# Interface chemistry of a minibinder for a Legionella YrhA family protein

The starting design is a helical minibinder of 94 residues that lays its second helix across a YrhA family protein from Legionella, with its first and fourth helices adding flanking contacts. All structures and effects on binding described here are computed estimates, not measurements.

Target sequence: MMSIEILIDKINDELKEYETSGIPSPTDDEELVKFKKEIKEKFNYTIPLAFEKLLSYSNGVMFNGLIIWPTQKYWLFQESFAEANSNLRETFNEDYFYFGNRDEELYIYNPNTDIYQGIEYIGETAWVEFDDPEAMFEFMLNRSLEE

Starting binder sequence: MKKRRKYKKEYKEAYALANEVARQIENKFQKQLLRQLFFELLRELFKKGIKDPLEKFEKFFEIVIKVVKKGPSSEDSFKELIKKLEKEFKKLLQ

Backbone model:
């Protein structure tokens, strides 16, 4: 399994071939500090180091149906991480923390079980489980590259 | 407080339709933007408890195809395209 950095590089290389799309920017240190504080205050949640690492390479991901939410709305993103989590915790499951989706699949952390999972949005059926968040992000990025 | 998950079959069909329409879009950048839009709108419908998502999306996709064929060729024009389609979709919900 390739690392998050390598997978992001591959995605961005593909995006450059679109010519008009550009690519998402890395999250600078000041923005990351603000983001971590916001999430702690709003959700009493400390984001995993794997997500911090991903954001340092790409502030959000949008590629082949994969969305990983950014710290703020920008570029092509319609929701930030905070906005997506506020909406999904209200309308889907109030206990989960949500990192992104691939079409109808949600990628979440369940603090009650301490498990990272890919679940079907409709019906809440788990499709895959992960031992840790880095594995989940690597899986998500690989799926977007494999189509 | 928790929403009930109704209309599972109808929403799965709507997701399948969204994928089929996205495959018809030749411009990769436009396809990426519209694919994101389609699934975000489906999530919005599910949040609102709409029981006939397929009918709403069929009407919307007729508009999408017409707009895409006449659509813009620049990045800024694609962003405006998304905003226009969001407005058209909201009209279908009224």
């Amino acid at each position: 399994m390739m690392s998050i950095e390598i997978l992001i590089d591959k995605i961005n290389d593909e995006l450059k071939e679109y010519e008009t799309s550009g690519i998402p920017s890395p999250t600078d240190d000041e923005e990351l500090v603000k983001f971590k504080k916001e999430i702690k205050e709003k959700f009493n949640y400390t984001i995993p180091l794997a997500f911090e690492k991903l954001l340092s390479y790409s502030n959000g991901v949008m590629f082949n149906g994969l969305i990983i939410w950014p710290t703020q709305k920008y570029w092509l993103f319609q929701e930030s991480f905070a906005e997506a989590n506020s909406n999904l915790r209200e309308t889907f499951n109030e206990d989960y923390f949500y990192f992104g989706n691939r079409d109808e699949e949600l990628y979440i952390y369940n603090p009650n079980t301490d498990i990272y999972q890919g679940i079907e949005y409709i019906g809440e059926t788990a499709w895959v489980e992960f031992d840790d968040p880095e594995a989940m992000f690597e899986f998500m990025l690989n799926r977007s590259l494999e189509e | 407080m928790k929403k009930r998950r109704k209309y599972k079959k109808e929403y799965k069909e709507a997701y399948a339709l969204a994928n089929e329409v996205a495959r018809q879009i030749e411009n990769k950048f436009q396809k990426q933007l519209l694919r994101q839009l389609f699934f975000e709108l489906l999530r919005e419908l599910f949040k609102k408890g709409i029981k006939d998502p397929l009918e709403k999306f069929e009407k919307f996709f007729e508009i999408v195809i017409k707009v895409v064929k006449k659509g813009p060729s620049s990045e800024d024009s694609f962003k405006e395209l998304i905003k226009k389609l969001e407005k058209e979709f909201k009209k279908l919900l009224q």

Near the beginning of helix 2, binder F29 and Q32 lie against target Y18. In the middle, binder Q36 meets target M62 and I67, while binder R35 and R43 form salt bridges with target D103 and E79, respectively. At the far end, binder F46 reaches target Y121 and I122, and binder K47 rests on target T91. Binder K8 and Y11, on helix 1, also contact target I122.

## Helix 1 and the length of helix 2

The first candidate carries Y11A, on helix 1. Predicted affinity goes up, and the swap is carried forward. Alanine still reaches target I122, so that contact does not need an aromatic ring. Binder Y15 gains contact with target D103, and binder Q32 now meets target F63 and hydrogen bonds to the backbone of target N64. Removing bulk may let the binder settle more closely.

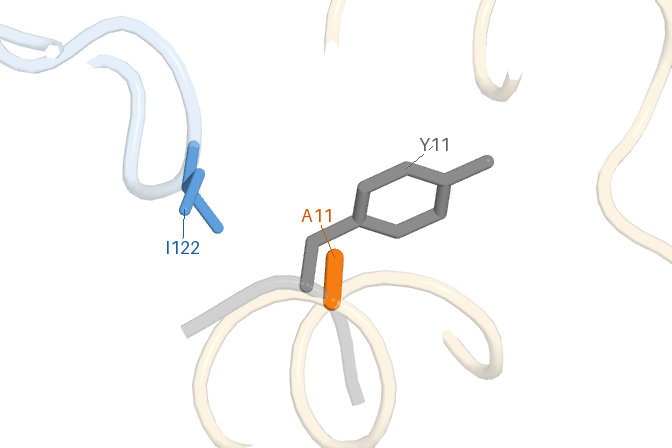
Y11A beside target I122, with the old side chain in gray, the new one in orange and the target residue in blue. Only one of the repeated predictions is pictured each time, with dashes for its possible hydrogen bonds; the description keeps to bonds found in a majority of the models.

The next candidate pairs L33V with K47T, both on helix 2. Set against the best design so far, it is predicted to bind far less well. Binder V33 contacts target M62, which the leucine only grazes, and position 47 moves from target T91 to Y121. Binder F39 loses target N101 and E104. Both new residues are beta-branched and tend to suit helices poorly, which may contribute, but their effects cannot be separated.

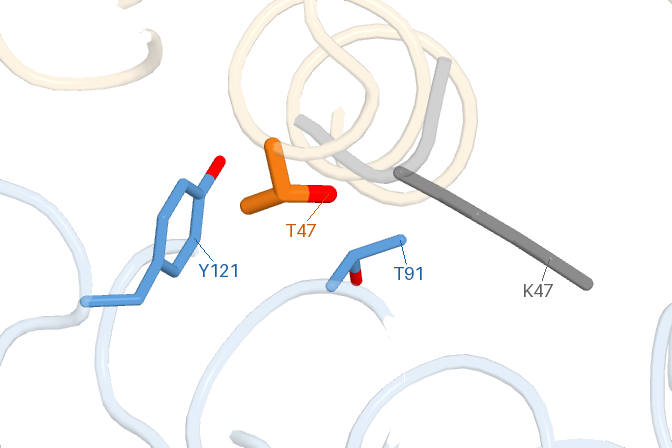
K47T with target T91 and Y121, the old binder superimposed on the new pose.

Applied together to the best design so far, A11M, F29M, F39T and L42M are roughly neutral for predicted binding and are not kept. On helix 1, binder M11 retains target I122. On helix 2, M29 only brushes the region around target Y18, T39 keeps just target D103 from the phenylalanine's broad patch, and M42 lets go of target Y121 and I122. The contacts do not explain why this sparser interface fares about as well.

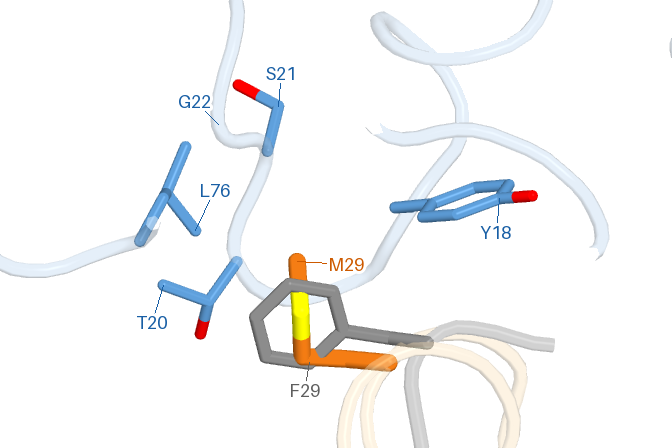
F29M near target Y18, T20, S21, G22 and L76.

I would call F39M alone about neutral for predicted binding, and phenylalanine stays. In the middle of helix 2, the ring spans target N101, D103, E104, L106 and Y121, of which methionine keeps D103, E104 and Y121. A flexible nonpolar chain appears to be an adequate substitute here.

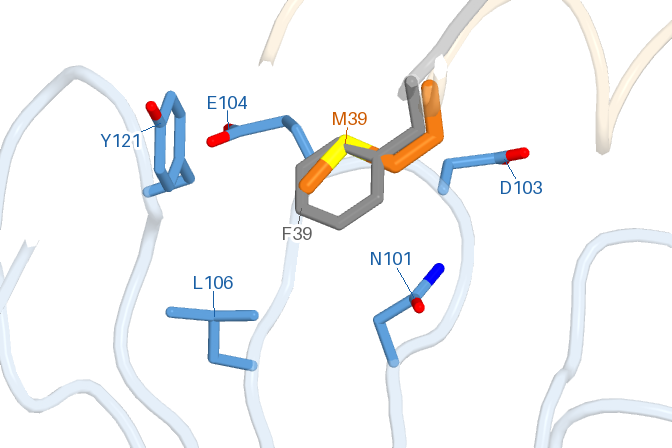
F39M among target N101, D103, E104, L106 and Y121.

Another candidate combines K8I on helix 1 with Q36M, F39H and E40N on helix 2. Its computed affinity falls steeply. Binder I8 rests on target I122, M36 keeps target M62 and I67 while adding Q78, and binder N40 hydrogen bonds to that same glutamine. Binder H39 has only a glancing contact with target D103. Blaming the histidine would be premature, since threonine gives up much of the same patch in a candidate that holds level.

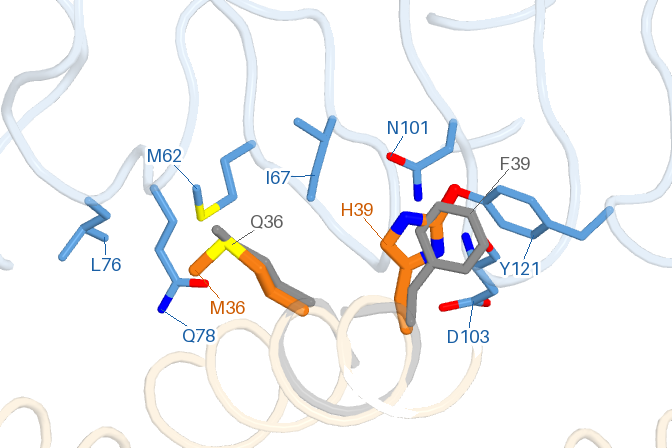
F39H and Q36M with target residues including M62, I67, Q78, D103 and Y121.

## The surroundings of target E79 and Y121

The candidate with Y15F and R43Y is compared with the best design so far, and its modelled binding is far inferior. Before the swaps, binder Y15 on helix 1 lies against target D103 and E104, while binder R43 on helix 2 pairs with target E79 and leans on target L88 and Y121. Afterwards, the binder cannot be placed reliably. Tyrosine cannot reproduce the salt bridge, which is a plausible but unisolated cause.

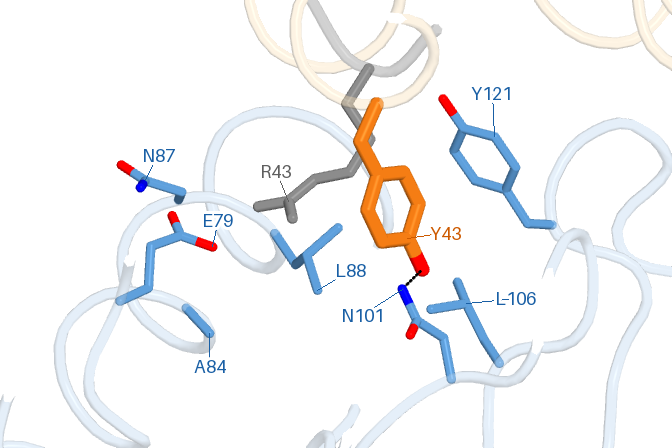
R43Y with target residues including E79, L88 and Y121.

Introduced together, K8I, R43K, K47A and F78Y favor binding in the prediction, and all four join Y11A in the best design so far. Binder K43 preserves the salt bridge to target E79 and the contact with target Y121, suggesting that either lysine or arginine can supply the charge. Binder A47 still reaches target T91, and I8 only skims target I122.

On helix 4, where F78 has no lasting contact, Y78 rests against target E19 and hydrogen bonds to it, as its added hydroxyl allows. Binder R4 also gains target E124, and binder F29 gains target E19 and G22. The credit belongs to the combination.

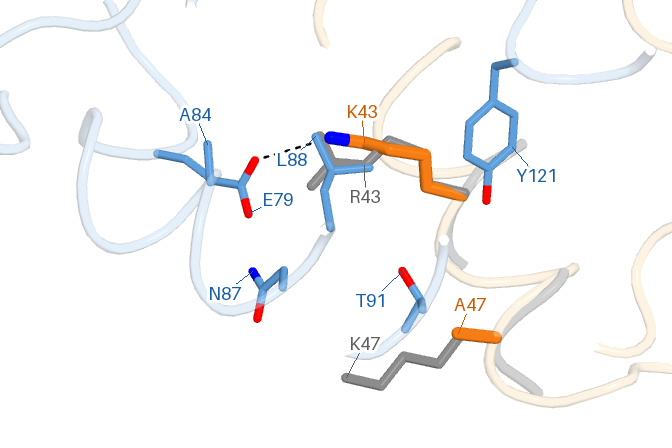
R43K and K47A with target residues including E79, T91 and Y121.

## The central face of helix 2

I would expect Q32R with E86N to lose heavily in binding. Binder Q32 hydrogen bonds to target Y18 and sits against both that ring and target F63, whereas binder E86, on helix 4, only grazes target Q78. The candidate has no dependable bound arrangement. The larger, charged residue at the more engaged position 32 is the likelier cause, though this is an inference.

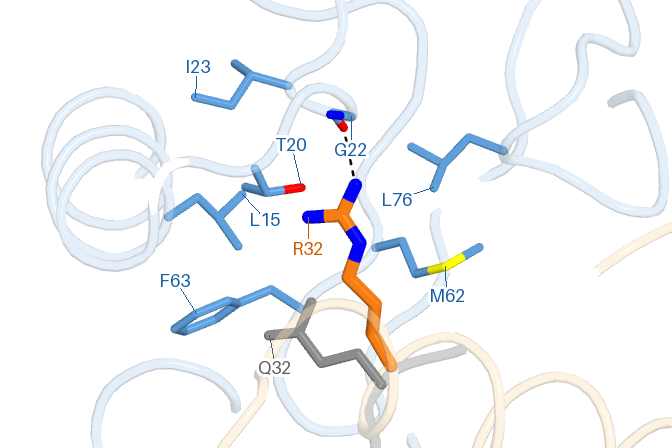
Q32R with target residues including L15, M62, F63 and L76.

Q36Y and F39Y place tyrosines on neighboring turns of helix 2. Predicted affinity drops sharply. Binder Q36 normally hydrogen bonds to the backbone of target L76 and Q78, while binder F39 covers the patch around target D103 and Y121. The new placement is too uncertain to interpret. A rigid ring probably cannot mimic the glutamine amide, and the added hydroxyl at position 39 may impose its own cost.

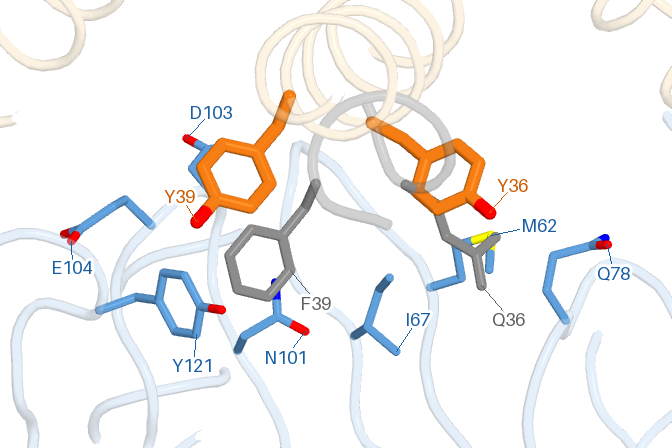
Q36Y and F39Y with target residues including I67, Q78, D103 and Y121.

## The edge at target I122 and T91

Y15F removes a hydroxyl from helix 1, and F46Y adds one to helix 2. Set against the best design so far, this candidate is predicted to bind better, and both swaps are kept. Binder F15 stays on target E104 and I122 but gives up target D103 and a hydrogen bond to the E104 backbone. Binder Y46 extends from target Y121 to I122, which binder L42 releases, and binder R4 gains a hydrogen bond to the backbone of target F92. The rings may fit this edge better, although neither swap is tested alone.

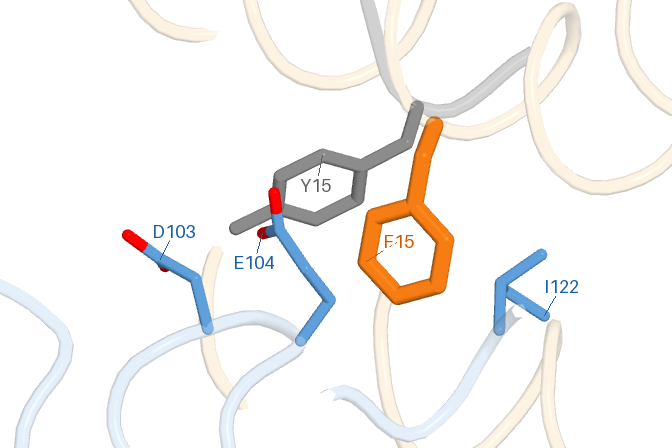
Y15F beside target D103, E104 and I122.

Applied to this new best design, A47R strongly disfavors predicted binding. Arginine contacts target T91 just as alanine does, but binder R4 loses its packing against target F92 and its salt bridge to target E124, and binder F29 loses target M62. Gains elsewhere, including a salt bridge from binder K12 to target E120, do not compensate. A long cationic chain at this end of helix 2 may crowd or repel binder R4.

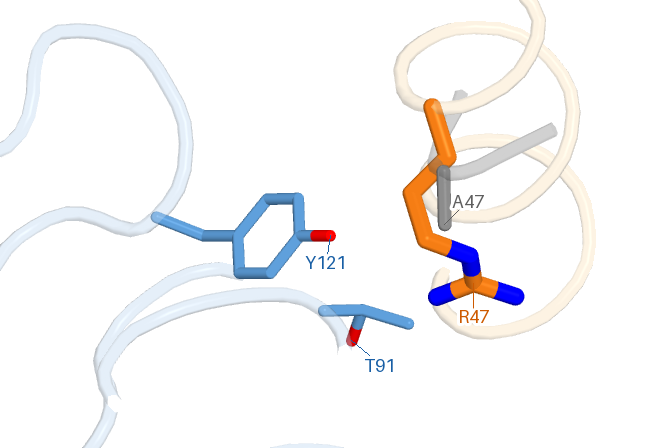
A47R beside target T91 and Y121.

I would call Q32R combined with A47R a heavy loser in predicted binding. Binder R32 replaces the hydrogen bond to target Y18 with salt bridges to target E14 and E147, while binder R47 leaves target T91 to hydrogen bond with target Y121. The whole binder shifts, and its R4 loses the hydrogen bond to target F92. New salt bridges thus need not improve a design, though A47R alone is already enough to produce a large decline.

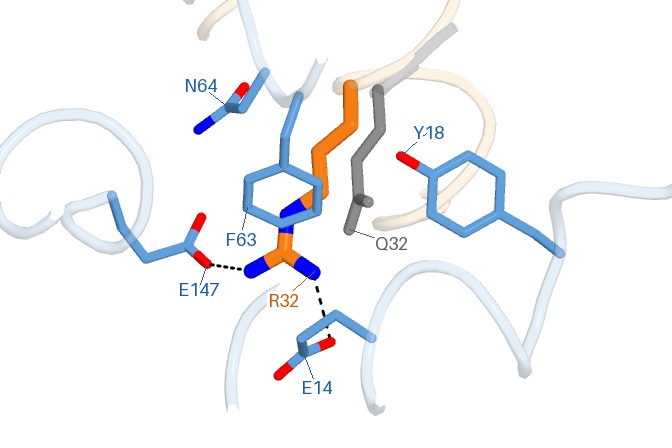
Q32R with target E14, Y18, F63, N64 and E147, the old binder superimposed on the new pose.

## The polar contacts of helix 2 and the adjoining helix 4

The next candidate carries Q36Y alone. Its predicted affinity goes down substantially. Tyrosine still lies against target I67 and Q78, but loses target F77 and the hydrogen bonds to the backbone of target L76 and Q78. Farther away, binder R4 loses its bonds to the backbone of target T91 and F92. The glutamine amide, which both donates and accepts hydrogen bonds, probably helps hold the binder in register.

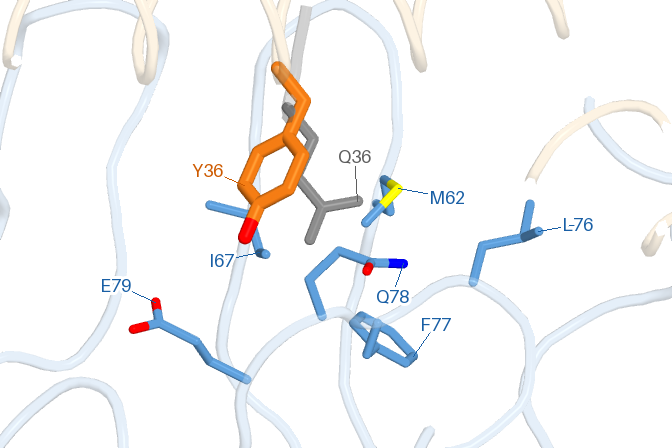
Q36Y with target residues including I67, L76, F77 and Q78.

The L81I candidate, altered on helix 4, is set against the best design so far, and its computed binding is much weaker. Neither side chain makes sustained contact with the target. Yet binder Q32 trades its hydrogen bond with target Y18 for bonds to the backbone of target N64 and G65, and binder R35 loses its salt bridge to target E147. The effect seems indirect, perhaps arising from altered packing within the binder.

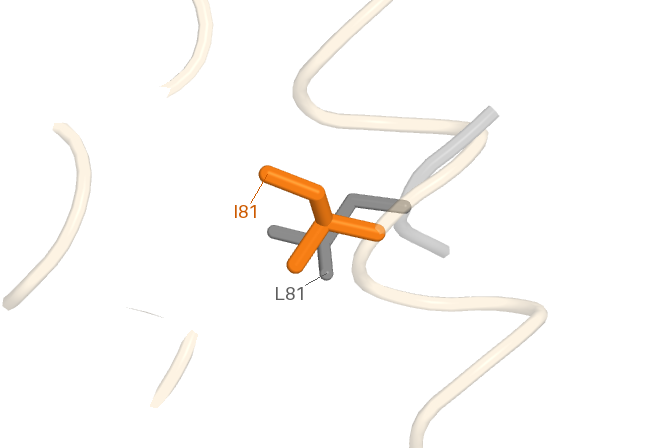
L81I on the binder, with no target residue near enough to be drawn.

Together, R35E, L37K and E40S on helix 2 and Y78E on helix 4 strongly disfavor modelled binding. The complex becomes too uncertain to assign new contacts. Binder R35 ordinarily pairs with target D103 and E147, so glutamate there would probably be repelled. The other swaps remove the Y78 ring from target E19 and W75, shorten the residue lying on target Q78 and E79, and put a charge at the marginal position 37. Any of these could contribute.

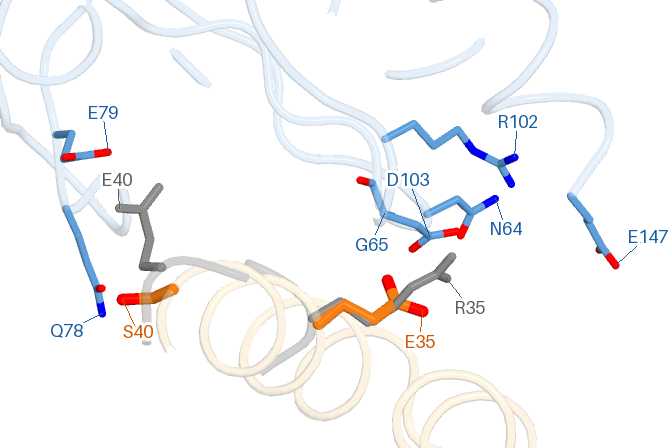
R35E and E40S with target residues including N64, Q78, E79, D103 and E147.

I would count Q32R with E75G as a large loss in predicted binding. Binder R32 lies among target L15, Y18, M62 and L76 and bonds to the backbone of target G22 and M62, but lacks the hydrogen bond to Y18. Neighboring binder F29 loses target E19, G22 and M62, suggesting that arginine intrudes on its site. Glycine at position 75 also abandons target W75 and may loosen helix 4.

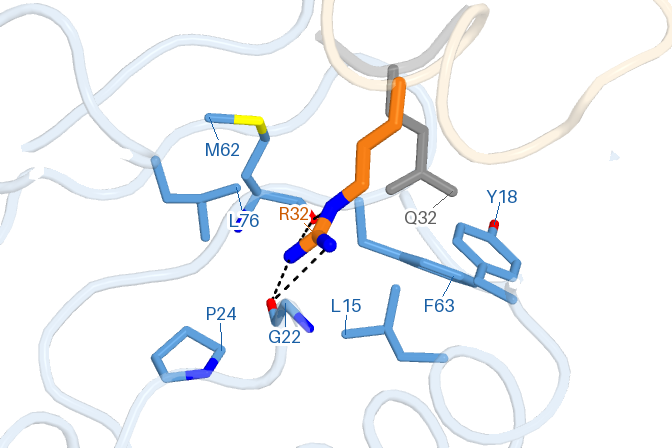
Q32R with target residues including L15, Y18, G22, M62 and L76.

## The complete interface

The best design overall is the candidate that adds Y15F and F46Y to the earlier Y11A, K8I, R43K, K47A and F78Y. It is predicted to bind far better than the start, and its interface is modelled with confidence.

Final binder sequence: MKKRRKYIKEAKEAFALANEVARQIENKFQKQLLRQLFFELLKELYAKGIKDPLEKFEKFFEIVIKVVKKGPSSEDSYKELIKKLEKEFKKLLQ

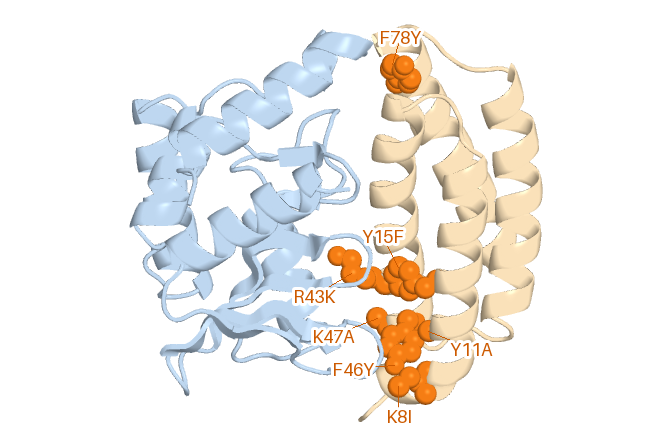
The final complex, with the target in pale blue, the binder in pale orange and side chains that differ from the start as orange spheres.

The predictions favor a binder whose second helix carries the interface through well-matched polar groups. Glutamine at position 36 bonds to the target backbone, and glutamine at 32 bonds to target Y18. Arginine at 35 meets target D103 and E147, and lysine or arginine at 43 meets target E79. Position 39 accepts phenylalanine or methionine, while F29 covers the area around target Y18 without being shown to be essential.

At the margins, the predictions favor alanine over tyrosine at binder position 11 and over arginine at 47, with R4 free to reach target T91, F92 and E124. Binder I8, F15 and Y46 around target I122, and binder Y78 against target E19 and W75, are supported as parts of combinations.

The clearest swaps to avoid are Q36Y, A47R and L81I, each costly alone, the last without any steady contact with the target. Arginine at 32 and loss of the positive charge at 35 or 43 also appear unfavorable in the predictions, although they occur only alongside other swaps.